# A nanobody against a calponin-homology protein

The surface this nanobody covers is mostly helical, taking in a stretch near the target's N terminus, neighbouring loops and part of a helix much further along the chain. The target is a calponin-homology (CH) domain-containing protein from Apocrita, possibly represented here by one domain. Every structure and every verdict on binding below comes from computation rather than experiment.

Target: MSAGAEIGDNNVGEIYAWLDQIPLSRPKRNVARDFSDGVLMAELLKRYYPRHVDVQNYIPGSSIAKKIDNWCTLNRKVFPKLNLKLSKETINKVAQSQPGAIEKVLSEVRSKIIRDCNADRNSMFKDCEDAGGDELLKHATNPEDSLNQTVPKKTFLKVKKELEEKTQAIHILLKKVEHLESMLRFKEQRIEDLASQIQLCAQKT

Starting nanobody: QVQLQESGGGLVQAGGSLRLSCAASGSVFYGFAWTWYRQAPGKQREWVATMIYRGDTNYASSVEGRFTLSRDNAKNTVYLQMNSLKPEDTAVYYCNLASVTRSYWGQGTQVTVSS

Residues are numbered sequentially along each chain, not by an antibody scheme. Mutations are always in the binder, and each design is compared with the working design, the best so far.

## The binding loops and the target's helices

What do S27T in CDR1, N58I in CDR2 and T101A in CDR3 do together?

Result: They are predicted to destabilize the complex severely, leaving no reliable pose. Binder N58 normally hydrogen-bonds to target Y16 and the backbone of target V31. Isoleucine's side chain can do neither, a plausible cause, though the other mutations may contribute.

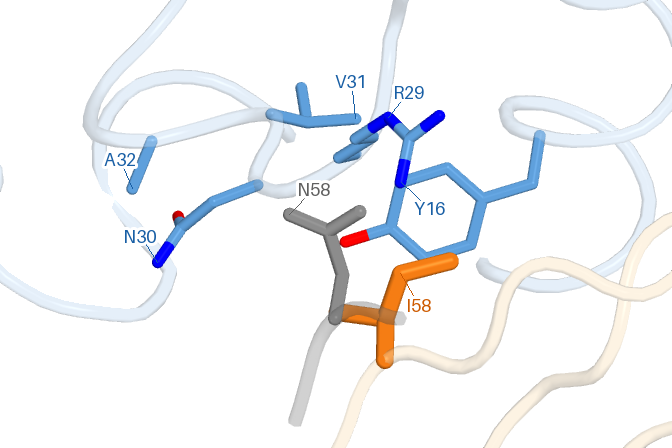
N58I beside target Y16, R29 and V31, with the old side chain gray, the new one orange and target residues blue. Each close-up shows one of several predicted models, with close polar atoms joined by dashes; the description keeps to bonds found in a majority of the models.

How does the starting design respond to G31S in CDR1 and S103K in CDR3?

Result: The predicted effect is negative. Binder K103 gains a salt bridge to target E14, while S31 only brushes the surface. Elsewhere, binder R102 loses its bridge to target E178 and binder F29 leaves target R185, losses that may outweigh the gain.

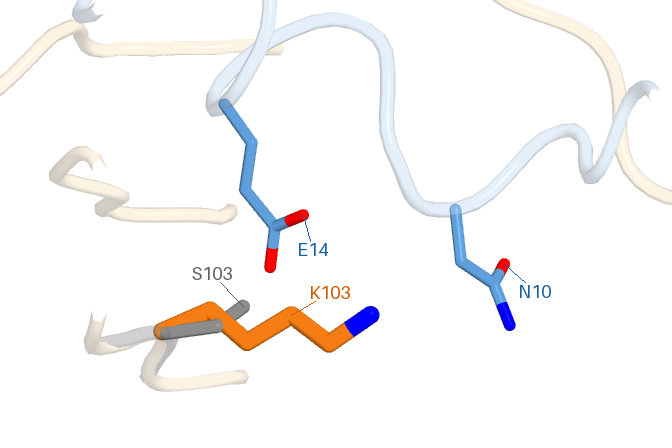
S103K near target N10 and E14, with the old binder laid onto the new pose.

What follows from V28R, R54N and Y104F, one in each CDR?

Result: By the model, this design is far less likely to bind, and its placement is uncertain. Binder R54 gives up a salt bridge to target D20, whereas V28 only grazes target E188 and Y104 has no lasting contact. The cause cannot be isolated.

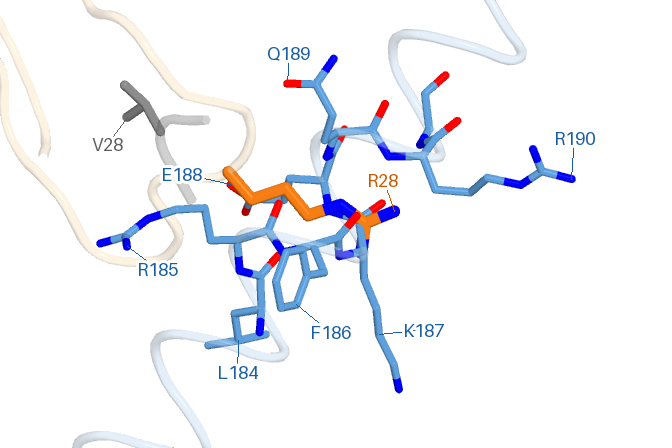
V28R near target L184, R185 and E188, with the variant laid onto the earlier pose.

What about Y53H in CDR2 with S99K in CDR3?

Result: The pair is predicted to impair binding. Binder Y53 hydrogen-bonds to target E188, but the shorter histidine merely skims target D20. Binder K99 forms no salt bridge despite nearby target E14, and binder V100 gains a backbone hydrogen bond to target R110 without rescuing the design.

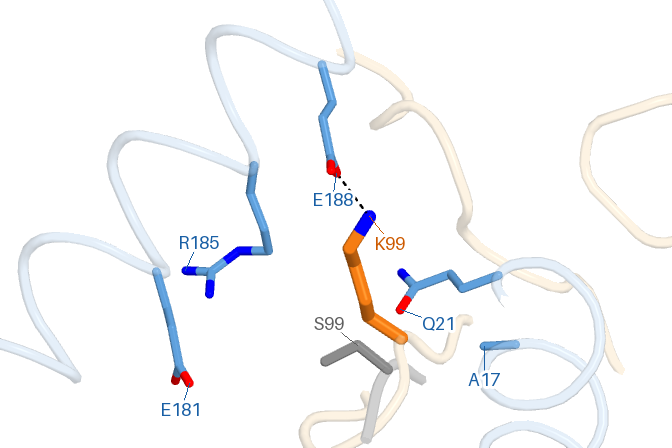
S99K among target A17, Q21 and E181.

## CDR2 and CDR3 around target Y16 and A17

How do T50I in CDR2 and R102N in CDR3 fare?

Result: The predicted effect is strongly negative, with no trustworthy pose. Binder T50 rests on target Y16, where isoleucine may be too bulky, and asparagine lacks the charge that pairs binder R102 with target E178. Either could matter.

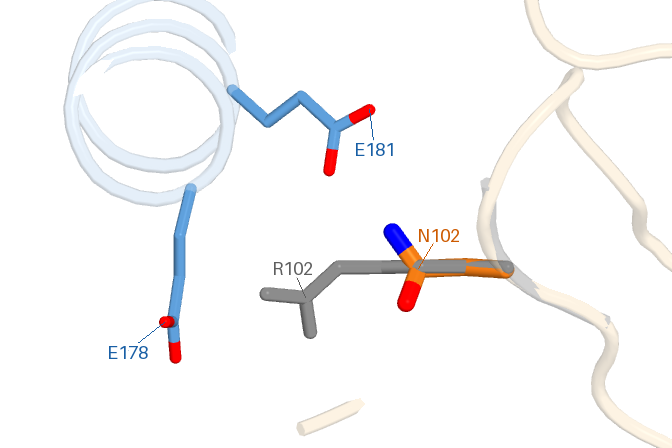
R102N near target E178 and E181, with the variant laid onto the earlier pose.

What happens with Y53V and N58S in CDR2, plus S99D?

Result: Binding is predicted to diminish sharply, and the model cannot settle on a pose. Valine cannot keep binder Y53's hydrogen bond, serine may fall short of target V31, and binder D99 brings negative charge toward target E14 and E181.

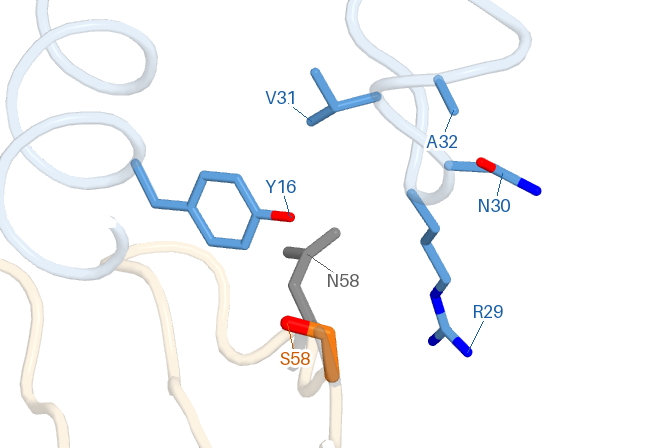
N58S beside target Y16, R29 and V31.

What if all the mutations fall in CDR2: Y53R, D56S and N58Y?

Result: These are predicted to impair binding greatly, and the pose is unresolved. Binder D56 ordinarily lies against target R29, and a tyrosine may not fit where binder N58 meets target Y16 and V31. Together they alter neighbouring contacts, so blame cannot be divided.

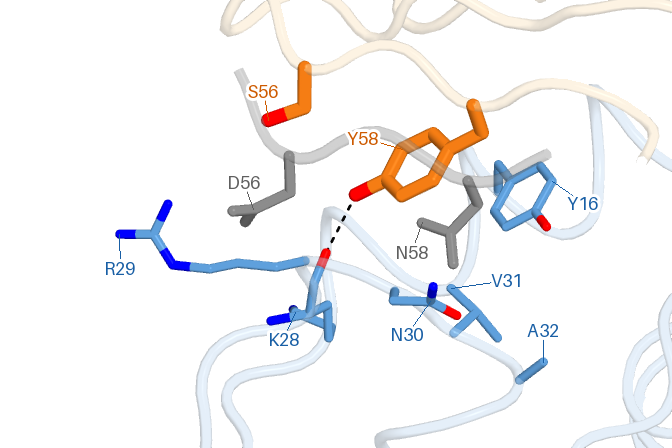
N58Y and D56S near target Y16, R29 and V31.

What comes of Y53S and T57I in CDR2, with V100K?

Result: The trio is predicted to stabilize the complex, and all three mutations enter the working design. Binder V100 packs on target A17; the longer lysine reaches target W18 and Q21, hydrogen-bonding to Q21 and, through its backbone, to target R110. Binder S53 and I57 make only glancing contact, so lysine's reach is the likeliest explanation, though unproven. The design advances despite losing binder 53's bond to target E188 and CDR1 packing on target E181 and R185, suggesting those contacts are dispensable.

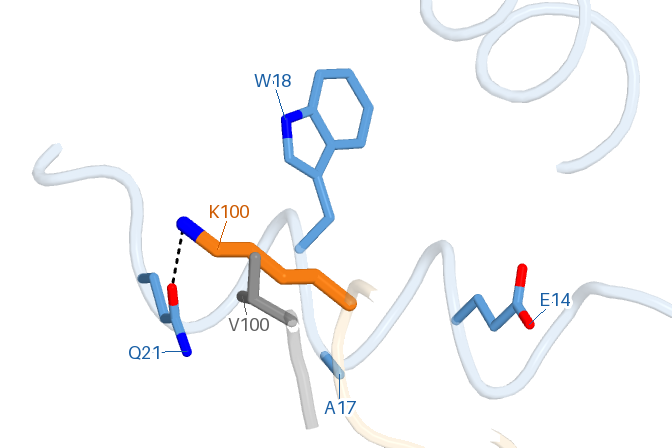
V100K among target A17, W18 and Q21.

## The patch around target D20

With that working design, what do G31D in CDR1 and S53A in CDR2 do?

Result: A large destabilization is predicted, with no dependable pose. Both binder positions lie lightly against target D20. Aspartate could repel it, and alanine removes a hydroxyl that could bond to it.

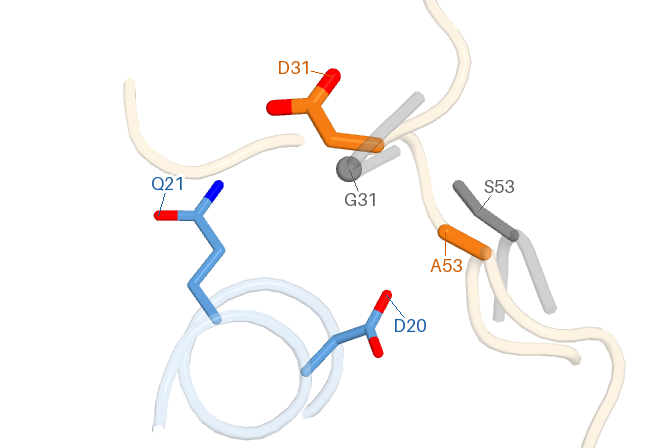
G31D and S53A near target D20 and Q21, with the variant laid onto the earlier pose.

How do I52N and R54F, both in CDR2, affect the complex?

Result: They are predicted to boost binding and join the working design. Binder N52 trades isoleucine's packing on target Y16 for a hydrogen bond to target D20, and binder S53 now bonds to D20 through side chain and backbone. Binder F54 packs on D20, giving up arginine's salt bridge but also its closeness to the like-charged target K28. Neutral donors seem to suit this aspartate, though neither mutation is tested alone.

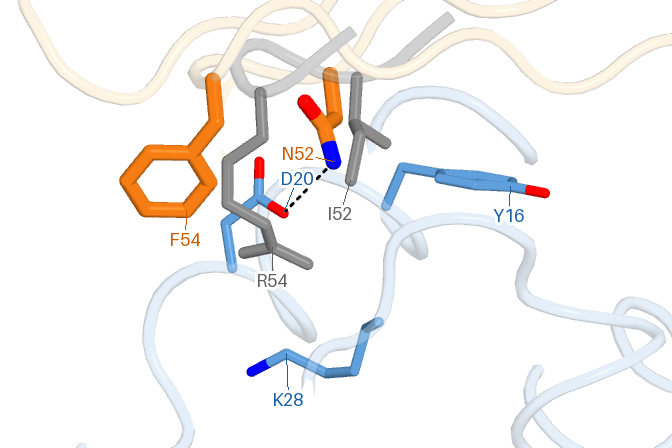
I52N and R54F among target Y16, D20 and K28.

What if T50Y and K100Y put tyrosines into CDR2 and CDR3?

Result: The model makes this design much less likely to bind. The pose changes: binder Y50 meets target P27 instead of Y16, and binder Y100 leaves target W18 and Q21 to lie against target Y16, L19, the K28–V31 loop and F35, hydrogen-bonding to target D20 and D34. The rings may not fit the earlier arrangement, and extensive new contact does not compensate.

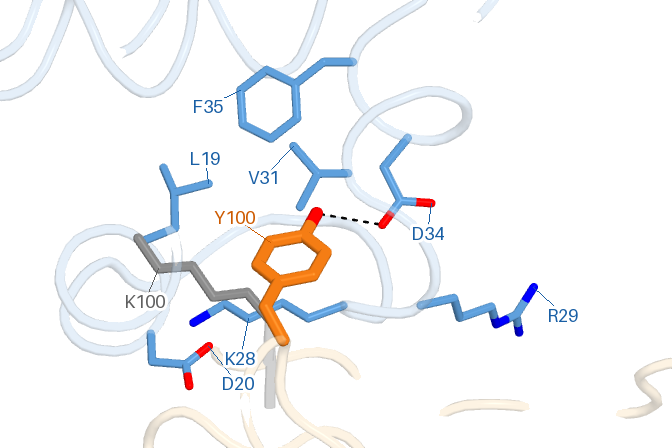
K100Y among target L19, D20, D34 and F35, with the old binder laid onto the new pose.

What is the effect of F29S in CDR1 with F54D in CDR2?

Result: It is predicted to be heavily negative, and no pose is convincing. Binder F29 has no persistent contact in the working design, so suspicion falls on binder D54, which replaces a ring packed on target D20 with a repelling charge.

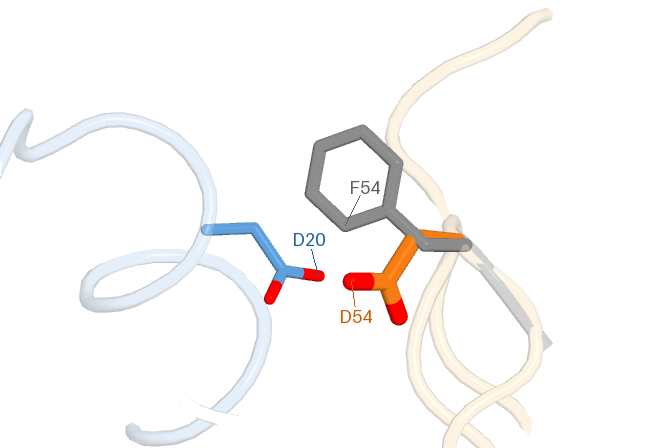
F54D beside target D20, with the variant laid onto the earlier pose.

## CDR1 and its neighbours on the helical face

How does A33H in CDR1 combine with S99E in CDR3?

Result: The combination is predicted to destabilize the complex greatly, leaving the pose in doubt. Binder A33 faces target G13, Y16 and A17, where histidine may be too large or polar. Binder E99 could also repel target E14.

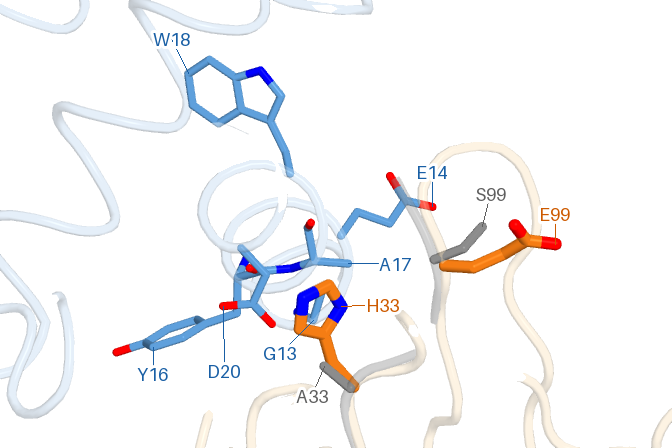
A33H and S99E near target G13, E14, Y16 and A17, with the variant laid onto the earlier pose.

What do V28Y and T35N, both in CDR1, bring?

Result: Predicted binding diminishes steeply, without a credible pose. Binder V28 has no regular target contact and T35 just grazes target G13, so the contacts do not explain this outcome.

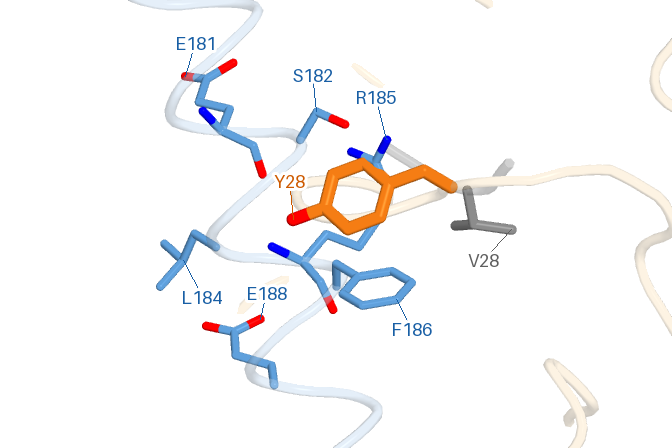
V28Y near target E181, L184 and R185, with the variant laid onto the earlier pose.

And A33D in CDR1 with R102G in CDR3?

Result: This design is far less likely to bind, by the model, which cannot place it reliably. Binder D33 would put a charge against the largely nonpolar target G13, Y16 and A17. Binder R102 by now only brushes target E14, although glycine might loosen its loop.

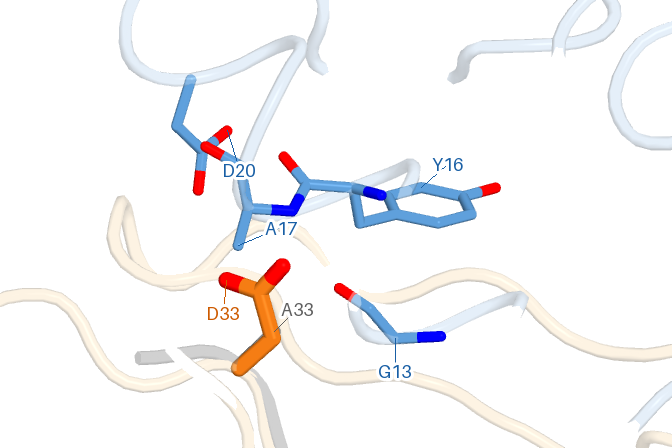
A33D facing target G13, Y16 and A17, with the variant laid onto the earlier pose.

What happens when CDR1 takes G31Y and A33V?

Result: The pair is predicted to improve binding, and both are carried forward. Binder V33 packs on target G13, Y16 and A17, which alanine scarcely reaches, and binder W47 gains packing on target P99. Binder Y31 only skims target E181. A modest nonpolar filler at binder 33 is the likelier source, and fits the setbacks with histidine and aspartate, but it is not isolated.

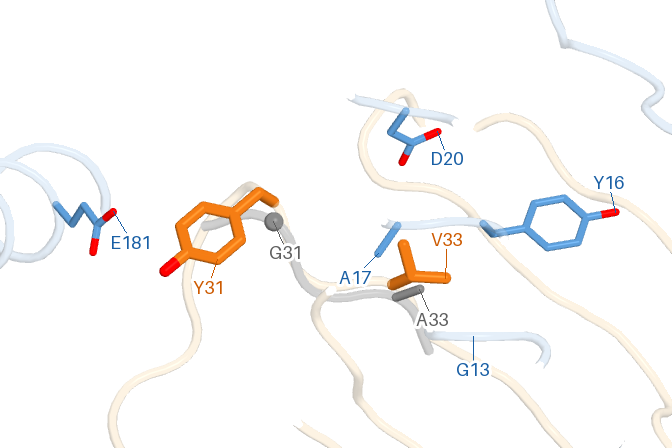
A33V and G31Y near target G13, Y16, A17 and E181.

How does that working design take F29K in CDR1 and N58S in CDR2?

Result: The mutations are predicted to diminish binding and are not kept. Binder F29 packs on target E181 at this stage, but lysine finds no stable partner. Binder S58 hydrogen-bonds to target Y16 yet loses asparagine's bonds to the backbone of target R29 and V31, perhaps being too short. Binder Y30, Q44 and W47 also lose packing on target L184, I7 and P99, respectively.

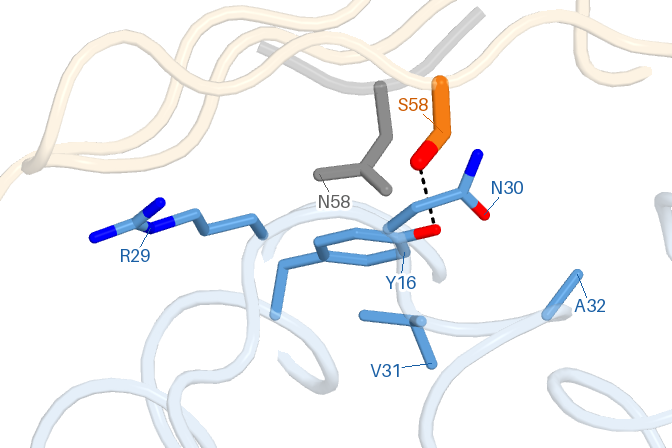
N58S beside target Y16, R29 and V31.

## The interface as a whole

The best design carries G31Y, A33V, I52N, Y53S, R54F, T57I and V100K. It is predicted to bind far better than the start, with a confidently modelled interface.

Final nanobody: QVQLQESGGGLVQAGGSLRLSCAASGSVFYYFVWTWYRQAPGKQREWVATMNSFGDINYASSVEGRFTLSRDNAKNTVYLQMNSLKPEDTAVYYCNLASKTRSYWGQGTQVTVSS

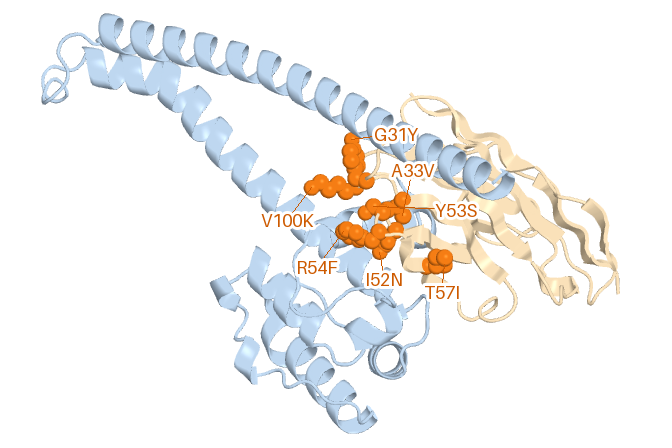
The final complex, with the target pale blue, the binder pale orange and the side chains that differ from the start as orange spheres.

The predictions favor a binder centred on the target helix from D9 to Q21. The binder's aromatic framework residues, never mutated here, hold one end: Y37 hydrogen-bonds to the helix backbone, and W47 packs on target V12, P99, G100 and E103. Along the helix, the favored side chains are a small nonpolar one at binder 33, a compact threonine at binder 50 against target Y16, and a long, flexible lysine at binder 100 over target A17 and W18.

Target D20 appears to prefer neutral hydrogen-bond donors at binder 52 and 53, with a ring alongside at 54. Asparagine is favored at binder 58, where it reaches the backbone of target R29 and V31; every design replacing it is predicted to be worse.

The predictions argue against acidic residues at binder 31, 33, 54 and 99, near target E14 and D20, and against added bulk at binder 50. An extra salt bridge is no guarantee of predicted improvement. Because the mutations come in groups, each single-position preference remains an inference.